Substitutions in a seventy-residue minibinder against dCTP deaminase

The target is a dCTP deaminase from Catalimonadaceae, an enzyme that converts dCTP to dUTP; the sequence shown may be one domain of it. Every structure and every outcome described here comes from computation, not from an experiment.

Target sequence: MILSGKSIEAKLGKDIIIEPFRKEQLNPNSYNLRLHEDLLIYDKQVLDMKTENTAQKITIPEEGLLLEKDKLYLGRTLEFTETHNYVPMLEGRSSIGRLGLFVHITAGFGDVGFSGFWTLEMFCVQPIRIYAGVEICQIFYHSIEGVYEAYHSKKYQHNKGIQPSMLYKDFEK

Starting binder: VEFDYAEFYRAVRELDPGARVVLYADEDGNDDDLTMYFYDEDGEEVTDGEAPRAARAVFERLEAERRAAQ

The site on the target mixes charge with greasy surface. Acidic E19 and E82 and basic K14, R22, R34, R76 and K160 lie among L12, P20, F21, F80 and F117. The starting binder meets it with E2 and D4 in its N-terminal loop, Y5, A6, Y9 and R13 on its first helix, R20 to A25 on its first strand, and G29 and D31 in the loop after that strand. Each mutant below is compared with the incumbent, the best design so far, and replaces it only if superior.

1. The first mutant carries D4Y/V21Y/V22R and is predicted to impair binding severely, so the starting design stays the incumbent. In that design D4 forms a salt bridge with the target's K160, V21 pairs with G13 through the backbone, and V22 rests against L12. The mutant has no reliably modelled pose, so its new contacts cannot be read. A likely factor is charge: Y4 cannot pair with K160, and R22 puts a charge beside greasy L12.

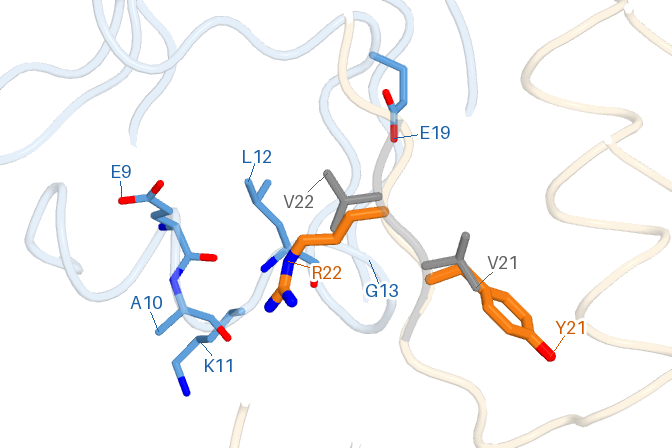
Close-up of V21Y and V22R laid onto the earlier design's pose, with the old side chains gray, the new ones orange and the target's E9, A10, K11, L12, G13 and E19 blue. In every panel, a dashed line is a polar contact in that particular model; the discussion ignores those that don't recur across predictions.

2. Y9->H on the first helix is superior by the score, and H9 is carried forward. Tyrosine and histidine make the same modelled contacts here: each lies against the target's I17 and E19 and hydrogen-bonds to E19. Elsewhere, the binder's A25 and L34 now touch P20. The contacts at position 9 itself do not explain the gain.

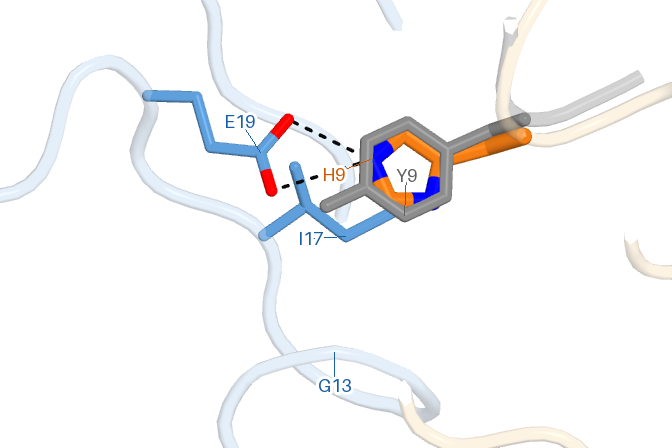
Close-up of Y9H with the target's G13, I17 and E19.

3. L23->M, in the middle of the first strand, is predicted to weaken binding, and the incumbent keeps L23. Both side chains lie against the target's E19, and the backbone hydrogen bonds to E19 and F21 persist. E2 gains contact with R76, while L34 loses P20. These small shifts leave the result largely unexplained.

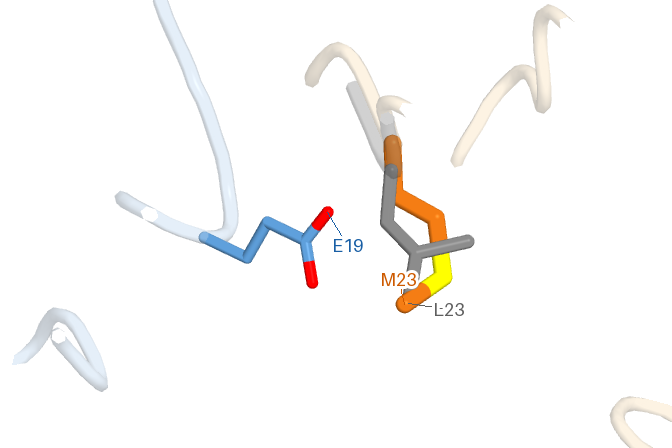
Close-up of L23M with the target's E19.

4. With E2N/D4E/R13Y, the modelled interaction gets much weaker, and the incumbent stands. E2 had hydrogen-bonded to H36 and paired with R76, D4 had paired with K160, and R13 had bridged to E82 and hydrogen-bonded to the backbone of K14. The mutant's pose is too uncertain to show what replaces them. N2 and Y13 both lack the charge of the residues they replace, which probably hurts, whereas E4 keeps its charge. The three effects cannot be separated.

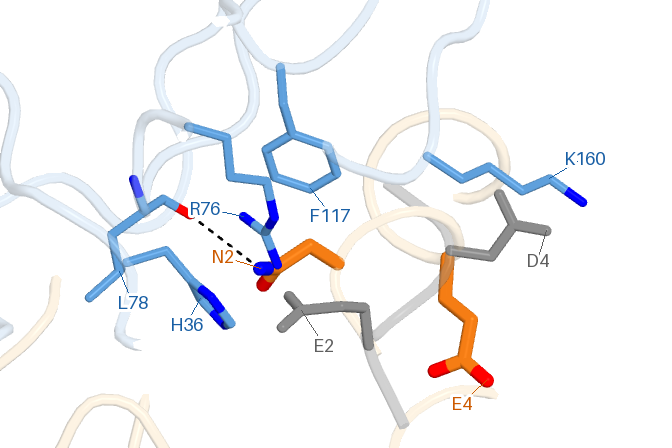
Close-up of E2N and D4E with the target's H36, R76, L78, F117 and K160.

5. V21T/L23M/Y37E is predicted to strengthen binding and becomes the incumbent. T21 only grazes the target's G13 and E19 in this model, M23 keeps the contacts of L23, and position 37 touches nothing steadily before or after. The binder also loses A25's backbone pairing with F21 and D31's contacts with P20 and R22, so the interface does not account for the gain. Since L23->M alone was inferior, the benefit presumably needs T21, E37 or the combination.

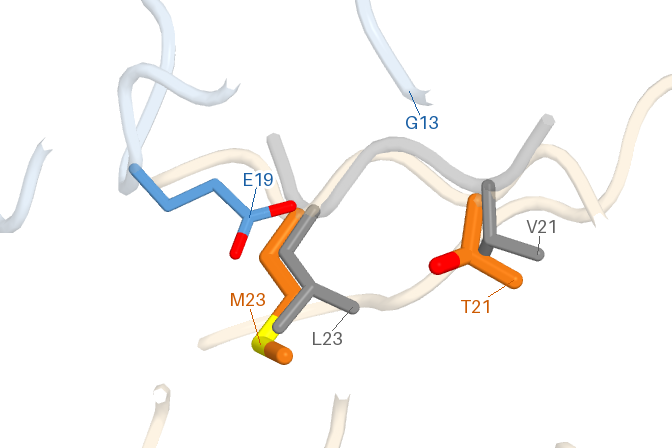
Close-up of V21T and L23M with the target's G13 and E19.

6. The mutant A6Y/H9R/D31Q is far inferior by the score and is dropped. A6 sits against the target's F80; Y6 turns up against H158 and K160 instead. R9 still reaches I17 and forms a salt bridge with E19. Q31 loses D31's salt bridge with R34, as expected of a neutral side chain. E2 also loses F117, and M23 its backbone hydrogen bond to E19. Any of the three substitutions could be responsible.

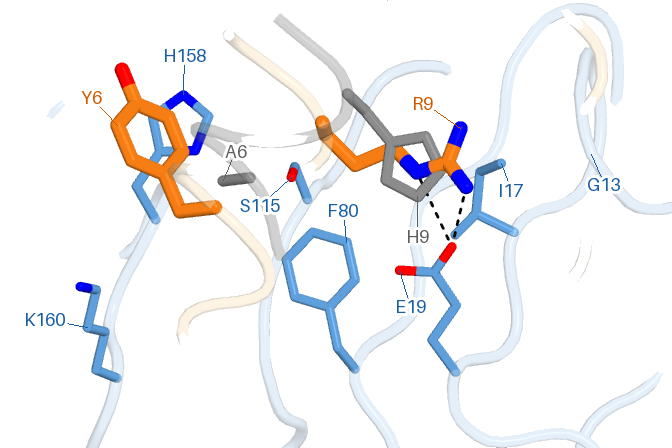
Close-up of A6Y and H9R with the target's G13, I17, E19, F80, S115, H158 and K160.

7. A19L/V22N/L34V is predicted to destabilize the complex, and the incumbent is unchanged. N22 actually gains contacts: it stays against the target's L12, adds E19 and hydrogen-bonds to the backbone of I18. L19 has only a faint contact with G13, much like A19, and V34 has a weaker hold on P20 than L34 had. The smaller valine may contribute, but the trio does not show which change costs most.

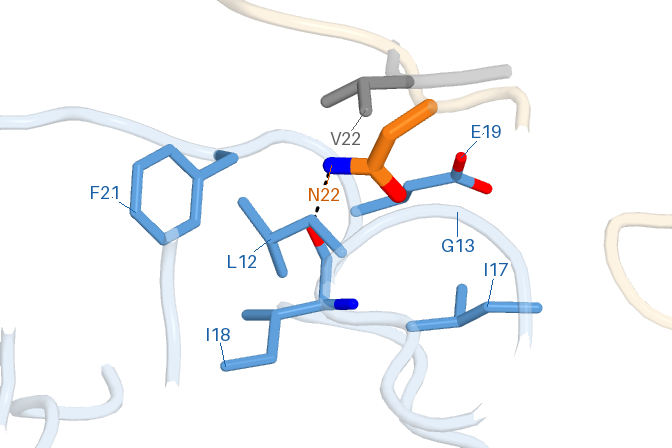
Close-up of V22N with the target's L12, G13, I17, I18, E19 and F21.

8. R20->A, at the start of the first strand, is predicted to weaken binding, so R20 stays. The arginine side chain hydrogen-bonds to the target's backbone at A10 and L12 and lies against G13 and K14. A20 keeps the contact with G13 and K14 but loses both hydrogen bonds, since alanine has no polar group to make them. As a single substitution, this makes the loss a plausible reason for the result.

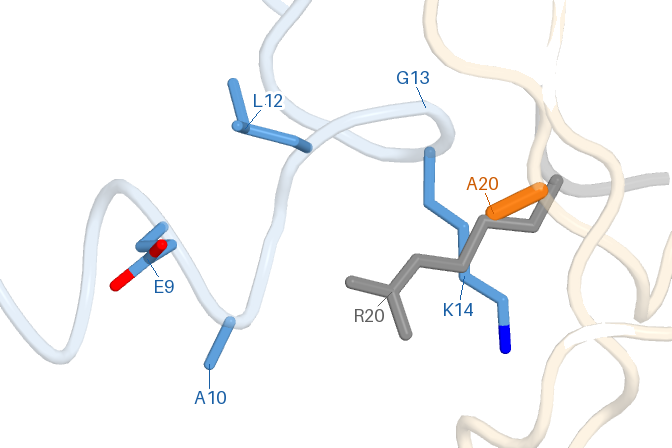
Close-up of R20A with the target's E9, A10, L12, G13 and K14.

9. Y24F/D33N/F38Y is predicted to stabilize the complex and becomes the incumbent. F24 rests against the target's F21 just as Y24 did, and positions 33 and 38 make no steady contact either way. Nearby, G29 regains a backbone hydrogen bond to R22, and D31 regains P20 and its salt bridge with R22, while A25 leaves P20. The recovered charge pairing may help, but no single substitution can be credited.

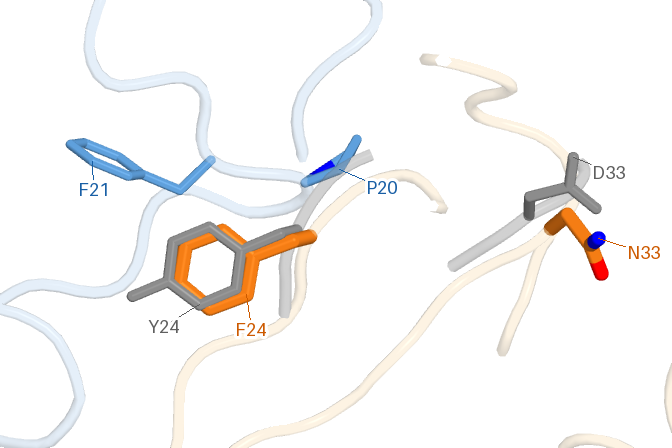
Close-up of Y24F and D33N with the target's P20 and F21.

10. E2Q/R13A/T21S is predicted to impair binding by a wide margin, and the incumbent holds. E2 pairs with the target's R76, touches F117 and hydrogen-bonds to H36; R13 serves E82 and the backbone of K14; T21 pairs with G13 through the backbone. The model gives no dependable pose for the mutant. Q2 and A13 are both uncharged, so the salt bridges to R76 and E82 cannot form, a probable part of the cost.

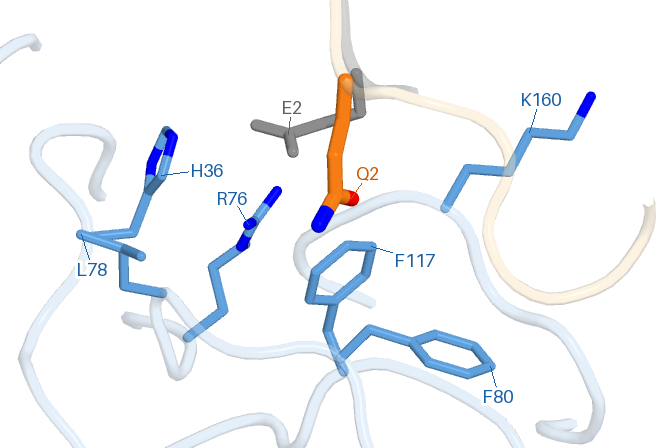
Close-up of E2Q laid onto the earlier design's pose, with the target's H36, R76, L78, F80, F117 and K160.

11. For Y5F/H9I/R20Y, the modelled interaction gets far weaker, and none of the three is kept. Y5 lies against the target's E19, F80 and F117, H9 hydrogen-bonds to E19, and R20 to the backbone of A10 and L12. The new pose is unreliable. F5 remains aromatic, but I9 has no polar group to offer E19, which may matter. The blame stays shared.

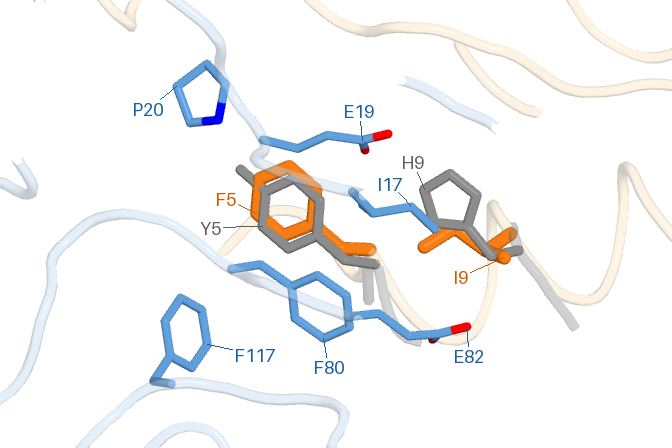
Close-up of Y5F and H9I with the target's I17, E19, P20, F80, E82 and F117.

12. F24->E on the first strand is inferior by the score, and F24 remains. The glutamate still rests against the target's F21, so the contact survives in name. Its character differs, though: a charged, non-aromatic side chain is probably a poorer partner for a phenylalanine than another aromatic ring.

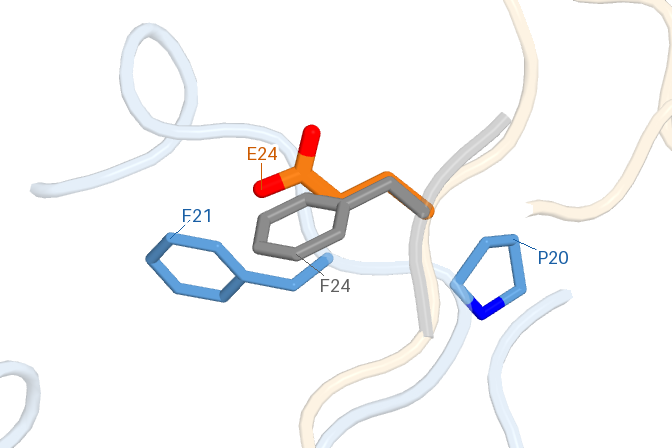
Close-up of F24E with the target's P20 and F21.

13. H9M/R13F/D31S is predicted to destabilize the complex strongly and is set aside. The incumbent's H9 bonds to the target's E19, R13 bridges to E82, and D31 bridges to R22 and R34. No trustworthy pose emerges for the mutant. F13 and S31 are both uncharged, so those salt bridges are out of reach, a likely contributor among three simultaneous changes.

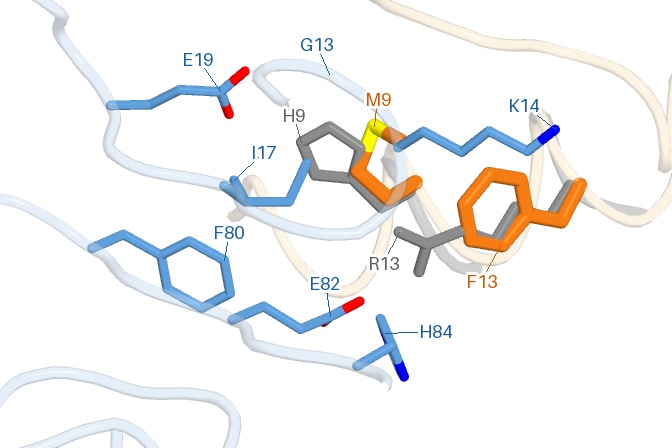
Close-up of H9M and R13F laid onto the earlier design's pose, with the target's G13, K14, I17, E19, F80, E82 and H84.

14. Y5L/A6V/T21L is predicted to weaken binding greatly, and the incumbent survives. Y5 and A6 both lie against the target's F80, with Y5 also reaching E19 and F117, while T21 pairs with G13 through the backbone. The mutant cannot be placed with confidence. L5 gives up an aromatic ring facing two phenylalanines, which may be part of the problem.

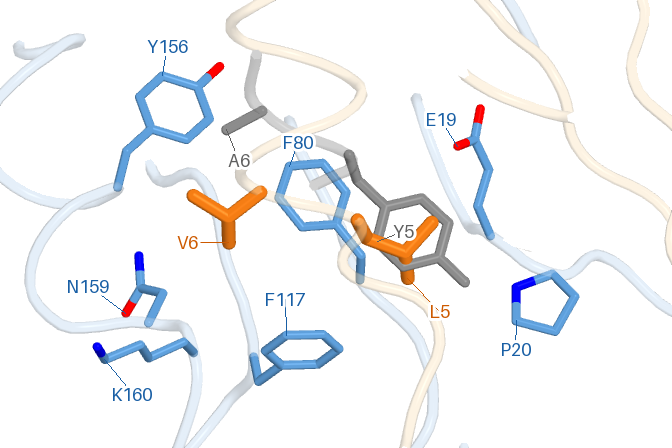
Close-up of Y5L and A6V with the target's E19, P20, F80, F117, Y156, N159 and K160.

15. A19->D, just before the first strand, is far inferior by the score, so A19 stays. Neither residue does more than brush the target near G13. The visible losses are next door: R20 no longer hydrogen-bonds to the backbone of A10, and T21 loses its backbone pairing with G13. H9 gains contact with E19 and R20 with K14. The added negative charge may disturb its neighbours, though the contacts do not prove it.

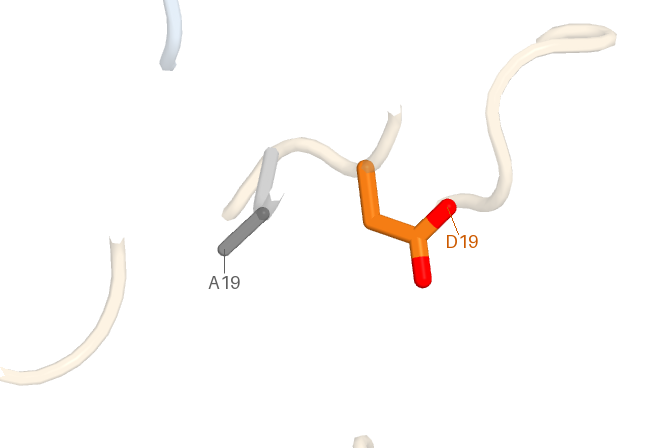
Close-up of A19D, with no target residue close enough to be drawn.

16. H9->L on the first helix is predicted to impair binding severely, and H9 is retained. The histidine touches the target's I17 and hydrogen-bonds to E19. The leucine mutant has no settled pose. Leucine is greasy enough for I17 but cannot hydrogen-bond to E19, and with nothing else changed, that is the likeliest explanation.

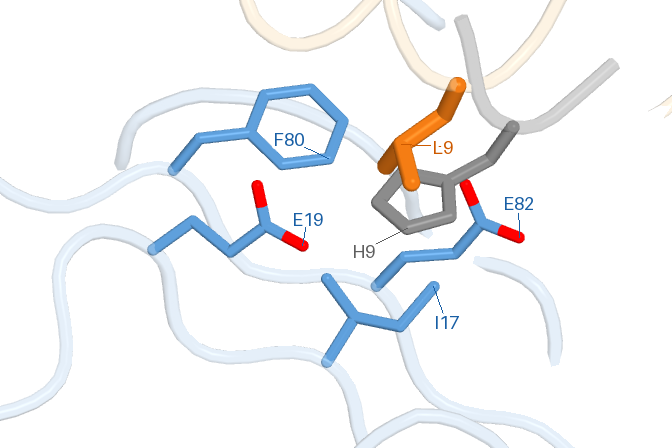
Close-up of H9L with the target's I17, E19, F80 and E82.

17. With H9M/V22Q/F24G, the modelled interaction becomes much weaker, and the incumbent is kept. H9 bonds to the target's E19, V22 rests against L12, and F24 against F21. The pose is again unreliable. G24 has no side chain to offer F21, and M9 cannot replace the histidine's polar contact in kind; either could contribute.

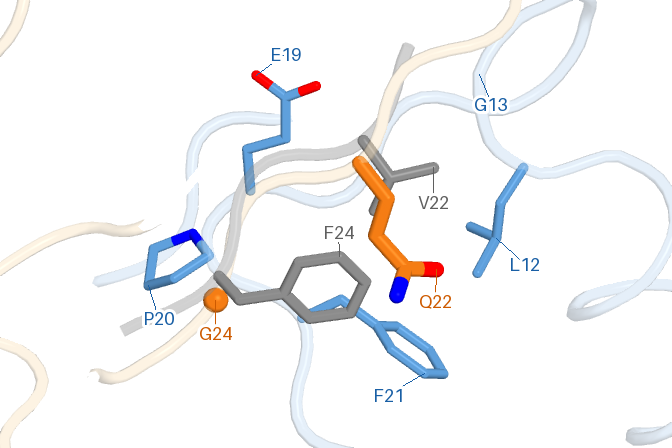
Close-up of V22Q and F24G with the target's L12, G13, E19, P20 and F21.

The best design overall is therefore the mutant from the ninth trial, carrying Y9H/V21T/L23M/Y24F/D33N/Y37E/F38Y relative to the start. It is predicted to bind far more strongly than the starting design, and its modelled interface is confident, though whether it binds in reality is unknown.

Final binder: VEFDYAEFHRAVRELDPGARTVMFADEDGNDDNLTMEYYDEDGEEVTDGEAPRAARAVFERLEAERRAAQ

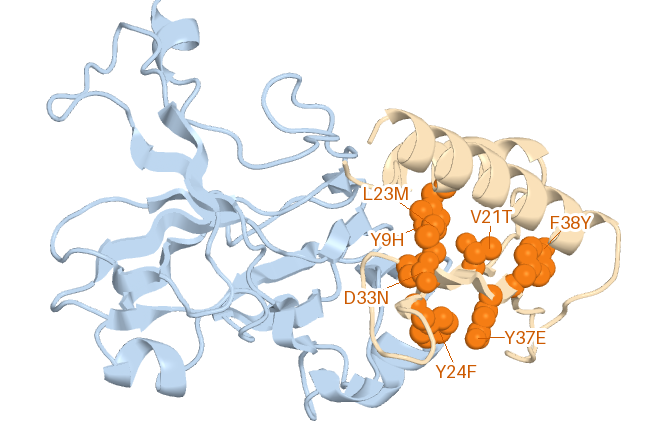
The whole final complex, with the target pale blue, the binder pale orange and the side chains that differ from the start as orange spheres.

What this target wants from a binder, as far as the predictions go, is matched charge around a modest greasy core. The clearest evidence comes from single substitutions. Position 9 favors a side chain that can hydrogen-bond to the target's E19 while touching I17: histidine outranks tyrosine, and leucine fails badly. Arginine also reaches E19 but appears only in a failed trio, so that contact may not suffice. Position 20 favors arginine, which holds the backbone of A10 and L12. Position 24 favors an aromatic residue against F21 over glutamate, and position 19 favors small, neutral alanine over aspartate.

Other preferences are less certain because the changes came in groups. The predictions favor keeping E2 for R76 and H36, R13 for E82 and K14, and D31 for R22 and R34; every mutant with an uncharged residue at any of these positions ranks lower. D4 suits K160, but the glutamate variant was never tested alone. Y5 and A6 against F80, V22 against L12 and L34 against P20 are also best left as they are. Positions 21 and 23 meet the target largely through their backbones; threonine and methionine arrived together in a superior mutant, yet methionine alone was inferior to leucine. What to avoid is losing a charge that faces an opposite one, adding a charge beside L12 or F21, or judging a substitution by its contact count alone.